Interviewer: Let's begin with the chemistry. The target is the Mrr domain-containing protein of a bacterial type IV restriction endonuclease. Its site has a greasy helical floor of leucine, isoleucine, cysteine and phenylalanine, ringed by charged side chains and by loops with exposed polar groups. A binder has to cover the grease without burying charge that finds no partner. These are the two chains we start from.
Target: MTTLATPQKETDQKFKDTDQQIKEMSQATDIKIKEVSVRISKLGGCLADFIKYELRPAAVRLFRERGIDVHEVHQNIIAKRDGESLELDLLVVNDTDTVAVECKSNLSIDDVNEHLERLGKLKRLLPRYADSCVYAAVAGMVIPSHVAAYAIRKGLFVIGQNGDDLSLLNDVSFNPICW
Starting minibinder: QRRSLFSPSFLERLVERLLQRFSDEELARMARETQRDLAREGAVADDDNPEFYRFLRYFADYVLEILAERSRRAR

Predicted starting complex, target first:
């Protein structure tokens, strides 16, 4: 029957048009999400600074609880050398060990990867730590579980809010990587 | 769902820290801009962290409540 085939064909085409519209809306939504993230990054940056401020008094305790006997906290480290640069929020140190900490308000997989790349050049840009065991951490205001799991799998400590205080989200069996 | 993402004392310390950097008026402007940005985008969703945007919305409202209370006490 022509009528049966026509309604079926029109229904199939309508599904295809609807799928294309959904795809276009998804792309537009992604662009708008990026635009919103840029516009509110000022408040987000303030949240990251707050995490850093809260972490400074707690950092020694947190890493000592995991067996890294640190006793100094350095902040806002900038190194530029031979066309390369490194910016780091915190270094928590003792004579032999260093924990490089990066703080983000909204921690993402890309942020973890950027920190891993930062770790790959740390001893080159900061040669005073070349003989140190360098551990690493990422800290965030709100950390999705899959981002935390990724960072832990990459050998990083993960610091997040737990009630009134910041805490390490790694379980007791976690073994950090030394870079 | 866990609602203790941030305690009241954590939020109070956060606002106090912001008020060390910004005037009441500046901080109110930042909070209202955040509300407008989140509302303007409609279905704003972080690919990886919808809880962060939920927190950010909650926090912007919290800031404006605190600033309104400060304004009432100053009168």
């Amino acid at each position: 029957m022509t009528t049966l085939a026509t309604p079926q064909k029109e229904t199939d085409q309508k599904f295809k048009d609807t799928d294309q519209q959904i795809k276009e809306m998804s792309q537009a939504t992604d662009i708008k999400i990026k635009e919103v993230s840029v516009r509110i990054s000022k408040l987000g940056g303030c949240l990251a600074d707050f995490i850093k401020y809260e972490l400074r008094p707690a950092a020694v305790r947190l890493f000592r609880e995991r067996g890294i006997d640190v006793h100094e906290v350095h902040q806002n480290i900038i190194a530029k050398r031979d066309g390369e640069s490194l910016e780091l929020d915190l270094l928590v140190v003792n004579d032999t060990d260093t924990v490089a900490v990066e703080c983000k308000s909204n921690l993402s997989i890309d942020d973890v990867n950027e920190h891993l790349e930062r770790l790959g050049k740390l001893k080159r840009l900061l040669p005073r730590y070349a003989d140190s065991c360098v551990y690493a951490a990422v800290a965030g205001m709100v950390i999705p579980s899959h981002v935390a799991a990724y960072a832990i799998r990459k050998g990083l400590f993960v610091i997040g809010q737990n009630g009134d205080d910041l805490s390490l989200l790694n379980d007791v069996s976690f073994n950090p990587i030394c870079w | 769902q866990r609602r203790s993402l941030f305690s009241p004392s954590f939020l109070e310390r956060l606002v106090e820290r912001l008020l060390q950097r910004f005037s009441d008026e500046e901080l109110a402007r930042m909070a209202r801009e955040t509300q407008r940005d989140l509302a303007r985008e409609g279905a704003v969703a972080d690919d990886d962290n919808p809880e962060f945007y939920r927190f950010l919305r909650y926090f912007a409202d919290y800031v404006l409540e605190i600033l309104a209370e400060r304004s009432r006490r100053a009168r």

Designer: One caution applies throughout: the structures and the binding effects discussed here are all computed predictions, and none has been measured. In the starting model, binder helix 1 crosses the target's Leu47 and Phe50, with binder Arg13 pairing with target Glu54. Binder helix 3 covers target Leu47, Ile40 and Val142, and helix 2 lies near target Leu43. Binder Ser7 and Ser9 hydrogen-bond to target Asp164. This is the first template.

Interviewer: Take Phe55Ile, in the middle of binder helix 3. What does the smaller side chain do?

Designer: Predicted affinity decreases, so the template stays. Phe55 touches the target's Leu47, Met141 and Val142, whereas Ile55 keeps only Val142. The likely reason is size: isoleucine is too small to cover all three. Two neighbours also lose contacts, binder Asn49 with target Pro144 and binder Phe52 with target Leu47.

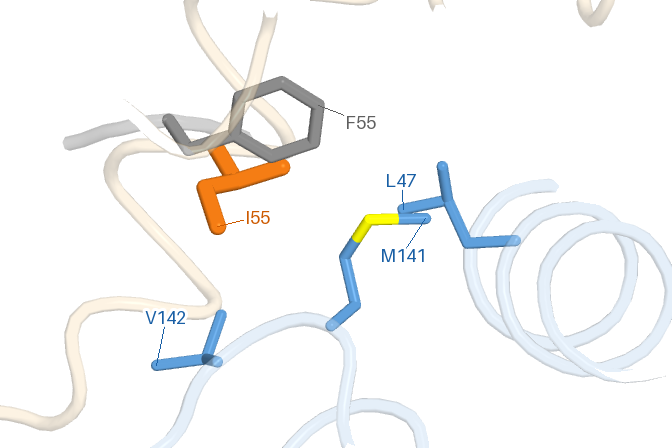
Close-up of Phe55Ile, with the old side chain in gray, the new one in orange and the target's Leu47, Met141 and Val142 in blue. The close-ups each come from a single predicted structure, whose polar contacts are dashed; only those that persist from model to model count as bonds in the text.

Interviewer: Now Leu18Trp, on helix 1, facing the target's Cys46. Does more surface help?

Designer: It comes out behind in the prediction, and Leu18 remains. Trp18 actually touches more, adding target Leu43 and Leu47 to Cys46. Perhaps the indole is simply too bulky here, since binder Asn49 and Phe52 lose the same contacts as in the previous variant. More contact is not automatically a better fit.

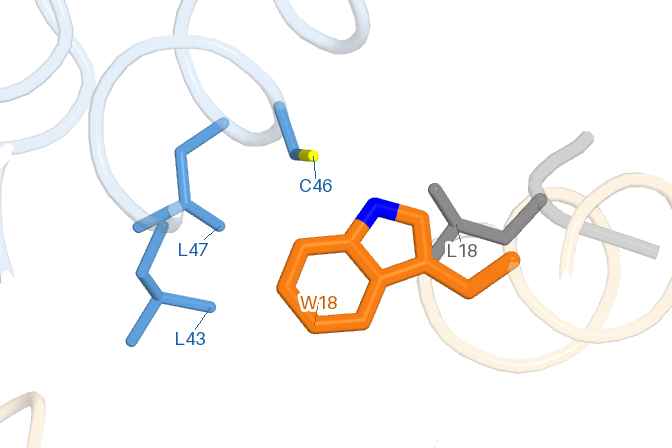
Close-up of Leu18Trp near the target's Leu43, Cys46 and Leu47.

Interviewer: What about Glu51Phe, at the start of helix 3, where the glutamate only grazes the target's Val142?

Designer: The variant falls behind the template in predicted affinity and is not carried forward. Phe51 still only grazes Val142, so the added aromatic surface gains little. The whole modelled pose shifts as well, and those same two contacts of Asn49 and Phe52 disappear. A large hydrophobic side chain that finds no pocket is a plausible cause, but the shift makes that uncertain.

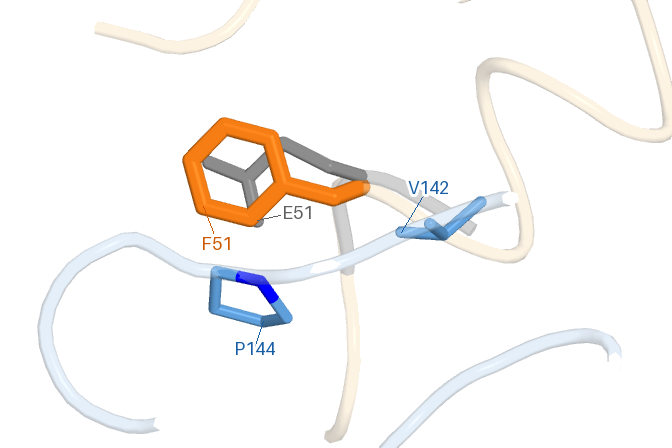
Close-up of Glu51Phe, with the old binder laid onto the new pose and the target's Val142 and Pro144 drawn.

Interviewer: Back to position 18, this time with Leu18Thr, which is smaller and more polar than leucine.

Designer: Here predicted affinity increases, and Thr18 enters the template. The replacement itself gives up most of its contact with target Cys46. The gains are next door: binder Arg17 now forms a salt bridge with target Asp49, and binder Arg21 lies against that same aspartate. My inference is that opposite charges meeting at Asp49 outweigh the lost greasy contact.

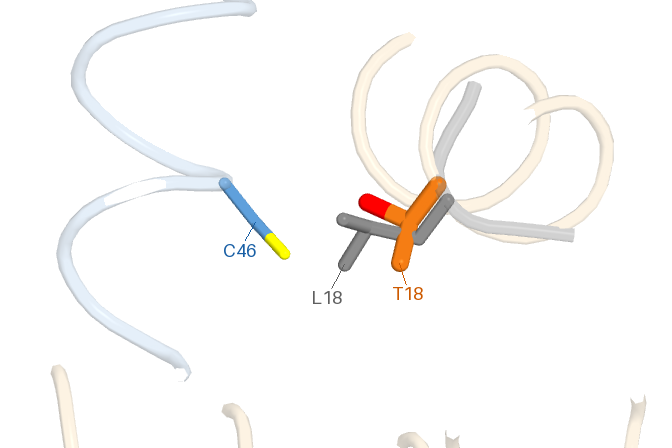
Close-up of Leu18Thr beside the target's Cys46.

Interviewer: Arg2Glu reverses a charge in the binder's N-terminal loop. Does the target notice?

Designer: Hardly; predicted affinity is essentially unchanged, and the template keeps Arg2. Neither side chain makes a steady contact with the target, so even a full charge reversal has little to act on.

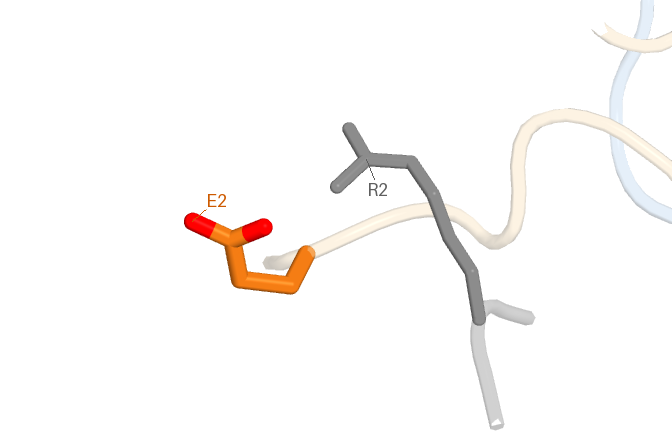
Close-up of Arg2Glu, with the old binder laid onto the new pose and no target residue near enough to be drawn.

Interviewer: The next variant combines three replacements: Arg2Glu + Asp37Glu + Glu51Leu. Asp37 sits on helix 2, near the target's Arg39.

Designer: Predicted affinity decreases sharply, and none of the three is kept. Asp37 has a salt bridge with target Arg39; Glu37 still touches Arg39 and Ile40, but without that pairing. Leu51 has no steady contact. Elsewhere, binder Arg17 loses its salt bridge with target Asp49, and binder Asn49 its hydrogen bond to the backbone of target Val142. Lost charge pairing may contribute, though Arg2Glu alone is neutral and nothing here separates the other two.

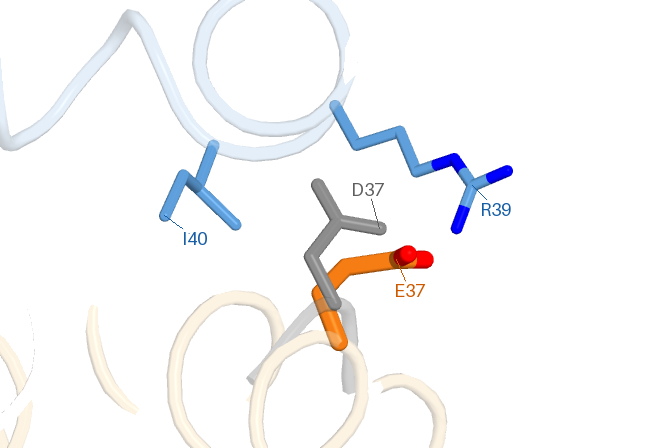
Close-up of Asp37Glu from this variant, near the target's Arg39 and Ile40.

Interviewer: Ala60Met puts a long side chain on helix 3, where a small alanine just brushes the target's Leu43. Is there room?

Designer: Apparently not: the variant lands far behind in the prediction, and Ala60 stays. Met60 does rest against Leu43, as one might want. Meanwhile Arg17 and Arg21 of the binder both lose their contacts with target Asp49, and binder Asn49 no longer touches target Asn106. The extra bulk probably costs the surrounding interface more than it earns.

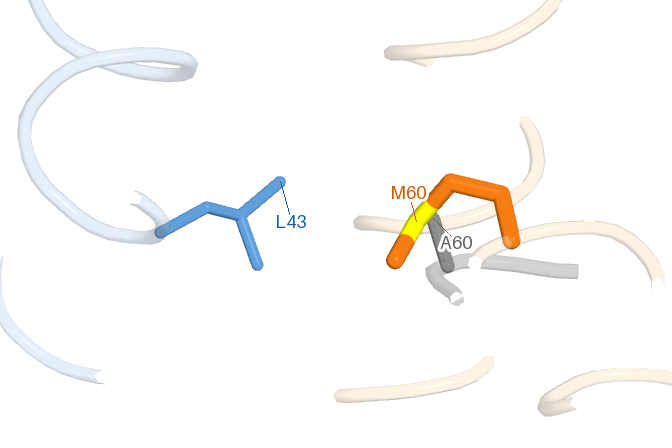
Close-up of Ala60Met beside the target's Leu43.

Interviewer: Another triple: Ser4Gln + Arg17Phe + Phe52Tyr. It removes the arginine that pairs with target Asp49.

Designer: Even so, it comes out ahead in the prediction, and all three replacements join the template. Phe17 gives up the salt bridge but keeps contact with the target's Asp49, Phe50 and Tyr53, and adds Cys46. Tyr52 keeps all the contacts of Phe52 and adds a hydrogen bond to target Ser105. Gln4 has no steady contact. Aromatic surface at 17 and a hydroxyl at 52 both suit their surroundings, but the three arrive together, so the credit cannot be divided.

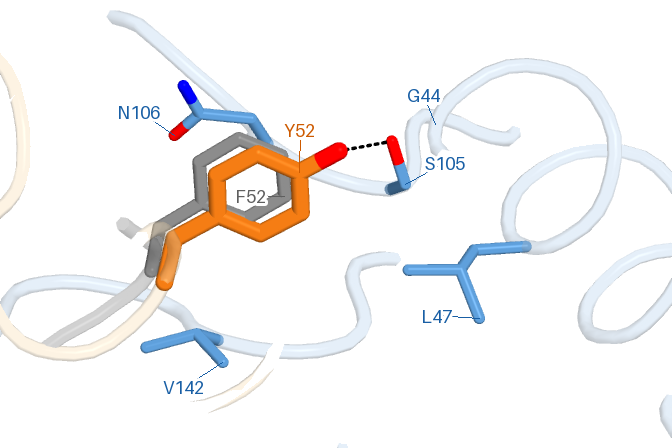
Close-up of Phe52Tyr, with the target's Gly44, Leu47, Ser105, Asn106 and Val142 drawn.

Interviewer: Leu14Ala trims a leucine on helix 1 that touches the target's Leu47 and Phe50. Is that leucine essential?

Designer: The prediction shows no real difference, so Leu14 stays by default. Ala14 loses Leu47 but still touches Phe50. That remaining contact, along with the larger side chains around it, may be enough to cover for the missing bulk.

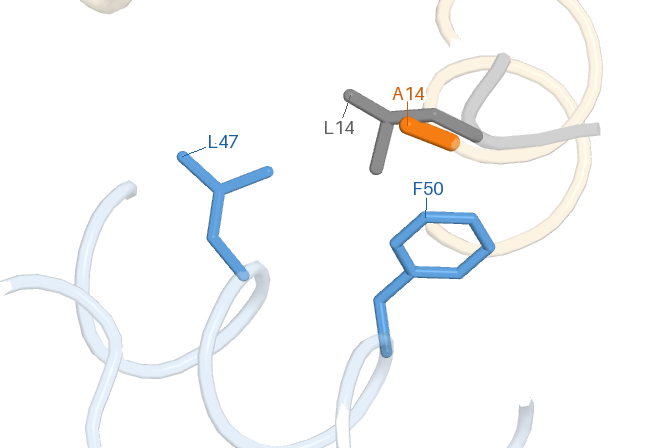
Close-up of Leu14Ala near the target's Leu47 and Phe50.

Interviewer: Now three changes along the same helix: Phe10Tyr + Leu14Asn + Phe17Met.

Designer: Predicted affinity drops steeply, and the template is untouched. The variant has no modelled pose that can be trusted, so there are no new contacts to compare. In the template, Phe10 touches target Phe50, Met141 and Gln161, Leu14 touches Leu47 and Phe50, and Phe17 lies across Cys46, Asp49, Phe50 and Tyr53. Placing a polar asparagine amid that grease is one plausible problem, but the individual effects cannot be told apart.

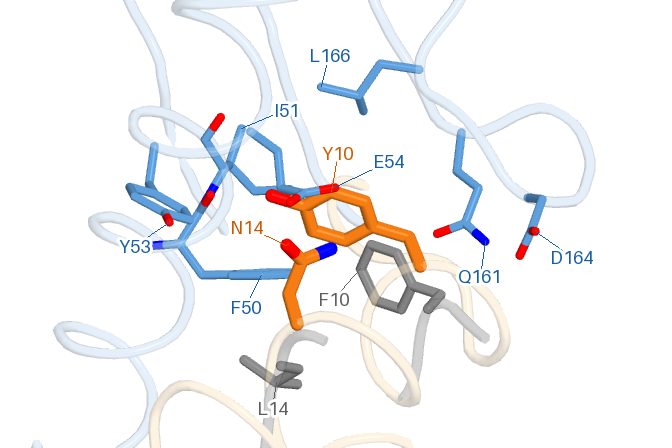
Close-up of Phe10Tyr and Leu14Asn, with the variant laid onto the earlier design's pose and the target's Phe50, Ile51, Tyr53, Glu54, Gln161, Asp164 and Leu166 drawn.

Interviewer: The next variant is Thr18Leu + Asp37Glu + Asn49Met. It restores the original leucine at 18 and removes an asparagine that hydrogen-bonds to target Asn106.

Designer: It moves ahead of the template in predicted affinity, so all three are carried forward. Leu18 still touches target Cys46 and Glu37 still touches Ile40, while Met49 loses its contacts with Asn106 and Pro144. The gains lie in the N-terminal loop: Gln4 hydrogen-bonds to the backbone of target Ile143, and the backbones of binder Leu5 and Ser7 each hydrogen-bond to target Gln161. Those new polar contacts may account for the gain, but how the three replacements bring them about is unclear.

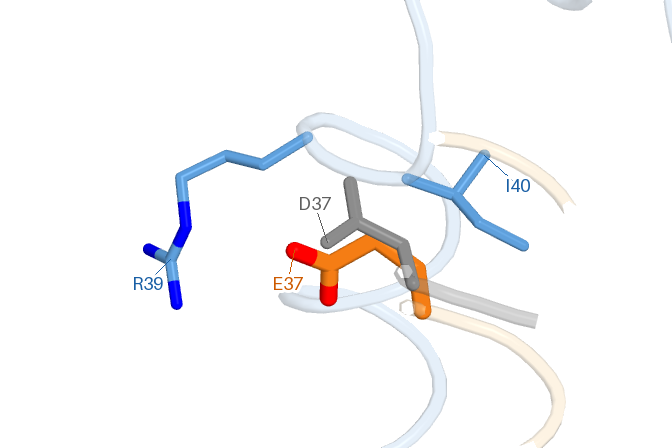
Close-up of Asp37Glu from this variant, near the target's Arg39 and Ile40.

Interviewer: Met30Leu swaps one greasy side chain for another on helix 2, by the target's Lys42 and Leu43. Is that a safe change?

Designer: Not according to the model, where predicted affinity decreases and Met30 is retained. Leu30 has no steady contact, whereas Met30 touches both target residues. Leucine's shorter reach is the likely reason. A new salt bridge between binder Arg21 and target Asp49 does not make up the difference.

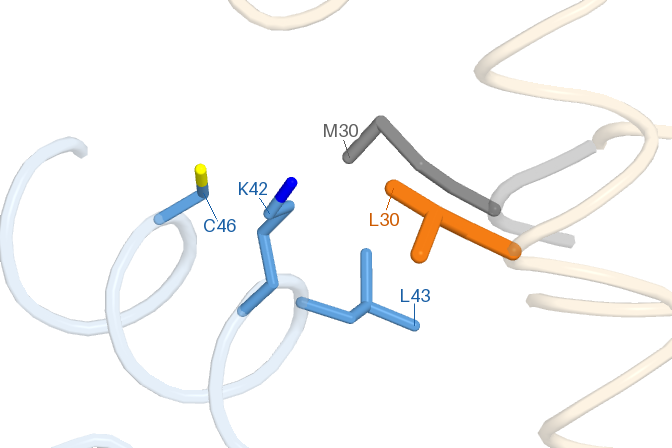
Close-up of Met30Leu, with the target's Lys42, Leu43 and Cys46 drawn.

Interviewer: Phe6Tyr adds a hydroxyl in the N-terminal loop, where the phenylalanine touches the target's Met141 and Gln161.

Designer: Predicted affinity stays about level, and the template keeps Phe6. Tyr6 holds both contacts and adds a hydrogen bond to the backbone of Met141. That bond might be offset by the cost of taking the hydroxyl out of water, so an extra contact brings no clear benefit.

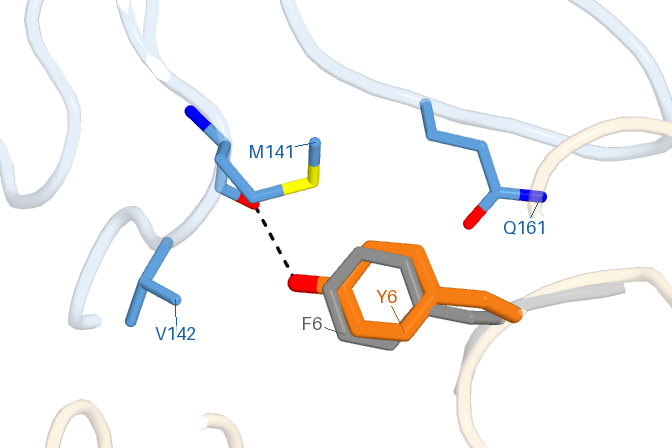
Close-up of Phe6Tyr near the target's Met141, Val142 and Gln161.

Interviewer: Arg2Glu comes up again, now on a changed template. Is the answer any different?

Designer: No, the two are still roughly equal in the prediction, and Arg2 stays. Position 2 again has no steady target contact with either side chain, which fits its indifference to charge.

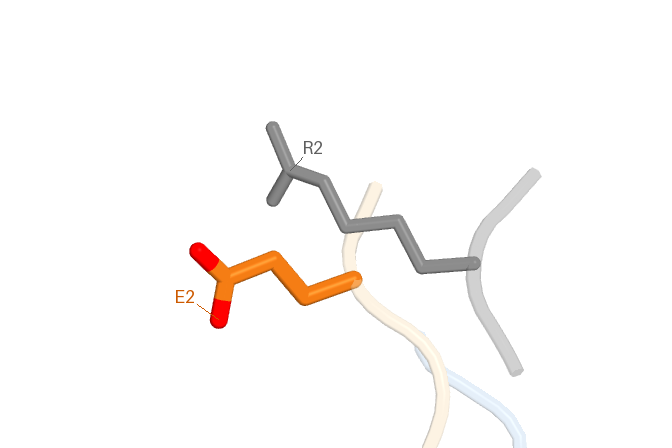
Close-up of Arg2Glu on the current template, with no target residue near enough to be drawn.

Interviewer: Next, Phe6His + Glu41Arg + Tyr52Ser, spread over the loop, helix 2 and helix 3.

Designer: This variant comes out far behind, and the template does not change. His6 loses the target's Met141 and Gln161. Arg41 only skims target Ser37, where Glu41 touches Val36. Ser52 keeps Asn106 but loses Ser105 and Val142. The loop's hydrogen bonds to target Ile143 and Gln161 vanish too. Losing two aromatic side chains at once is a reasonable suspect, but the shares of the three replacements stay unknown.

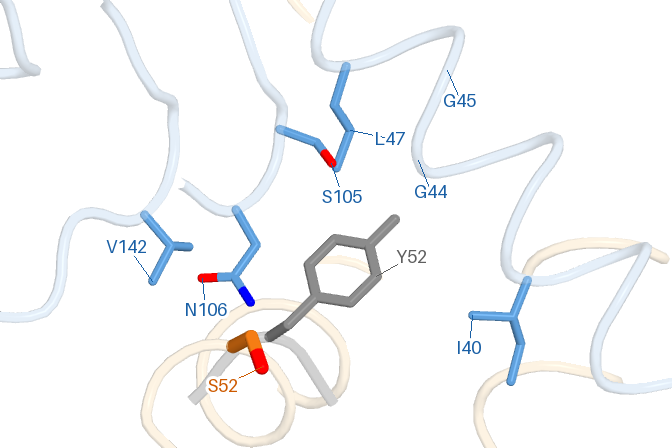
Close-up of Tyr52Ser, with the target's Ile40, Gly44, Gly45, Leu47, Ser105, Asn106 and Val142 drawn.

Interviewer: Leu5Glu puts a charge in that loop, at a residue whose backbone hydrogen-bonds to target Gln161.

Designer: There is little to separate it from the template in predicted affinity, and Leu5 remains. The backbone hydrogen bond to Gln161 is present in both. Since the backbone makes the contact, the identity of the side chain probably matters little.

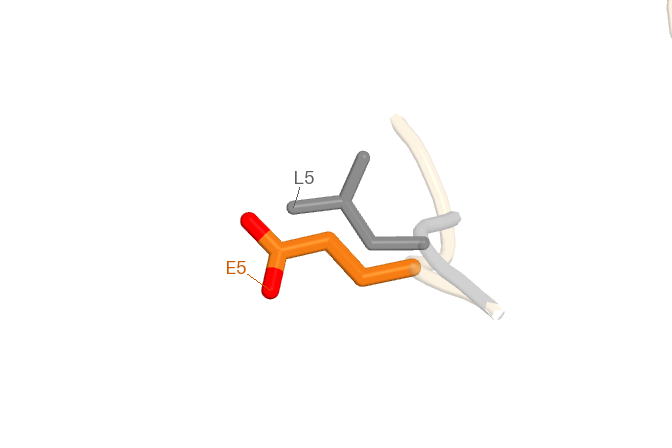
Close-up of Leu5Glu, with no target residue near enough to be drawn.

Interviewer: And Leu14Ala + Val44Thr + Glu51Leu?

Designer: Predicted affinity holds steady, so the template stands. Ala14 again loses target Leu47 and keeps Phe50. Position 44 has no steady contact either way. Leu51 touches target Val142 and adds Pro144, and Tyr52 regains its hydrogen bond to Ser105, but the loop loses its hydrogen bonds to Ile143 and Gln161. These gains and losses may roughly cancel.

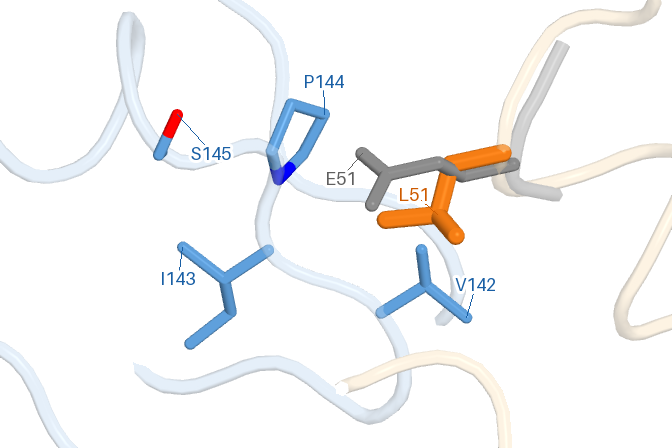
Close-up of Glu51Leu, with the target's Val142, Ile143, Pro144 and Ser145 drawn.

Interviewer: So which design finishes on top?

Designer: The one formed by Thr18Leu + Asp37Glu + Asn49Met. Relative to the start, it carries Ser4Gln, Arg17Phe, Asp37Glu, Asn49Met and Phe52Tyr, with leucine back at 18. Its predicted affinity is far higher than the starting design's, and its modelled interface is confident. Whether it binds in reality is unknown.
Final design: QRRQLFSPSFLERLVEFLLQRFSDEELARMARETQRELAREGAVADDDMPEYYRFLRYFADYVLEILAERSRRAR

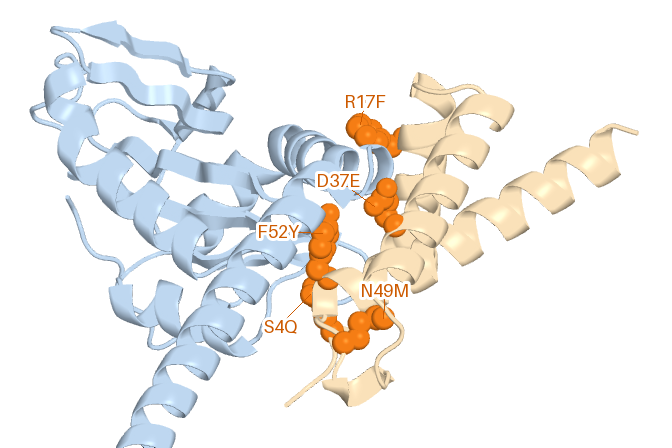
The whole final complex, with the target in pale blue, the binder in pale orange and the side chains that differ from the start as orange spheres.

Interviewer: What does this target want from a binder, then?

Designer: The predictions favor broad, greasy side chains over the helical floor. Phe55 is the clearest case, because isoleucine alone lowers predicted affinity. Met30 is another, since leucine falls short of target Lys42 and Leu43. Phe10 and Phe17 cover target Phe50 and its neighbours, though the evidence for them comes only from combined changes. Position 14 accepts alanine; asparagine appears only in a variant that fails in the model.

Size has limits. Position 60 favors small alanine over methionine, and position 18 disfavors tryptophan. Threonine beats leucine at 18 in the early template, yet leucine returns in a winning combination, so that choice depends on context.

At the loops, an aromatic side chain suits position 6, where phenylalanine and tyrosine are about equal. Tyr52 can meet both greasy and polar neighbours, although its own contribution is never isolated. Ser7, Ser9 and Arg13 supply polar or charged partners for target Asp164, Glu54 and Asp165; no variant tests them, so keeping them is the cautious choice.

Positions 2 and 5 tolerate a change of charge, which leaves them free for other needs. What to avoid is bulk without a pocket, as with Phe51 and Met60, and judging a replacement by its contacts alone: Trp18 gains contacts and falls behind, while Met49 loses them within a variant that moves ahead.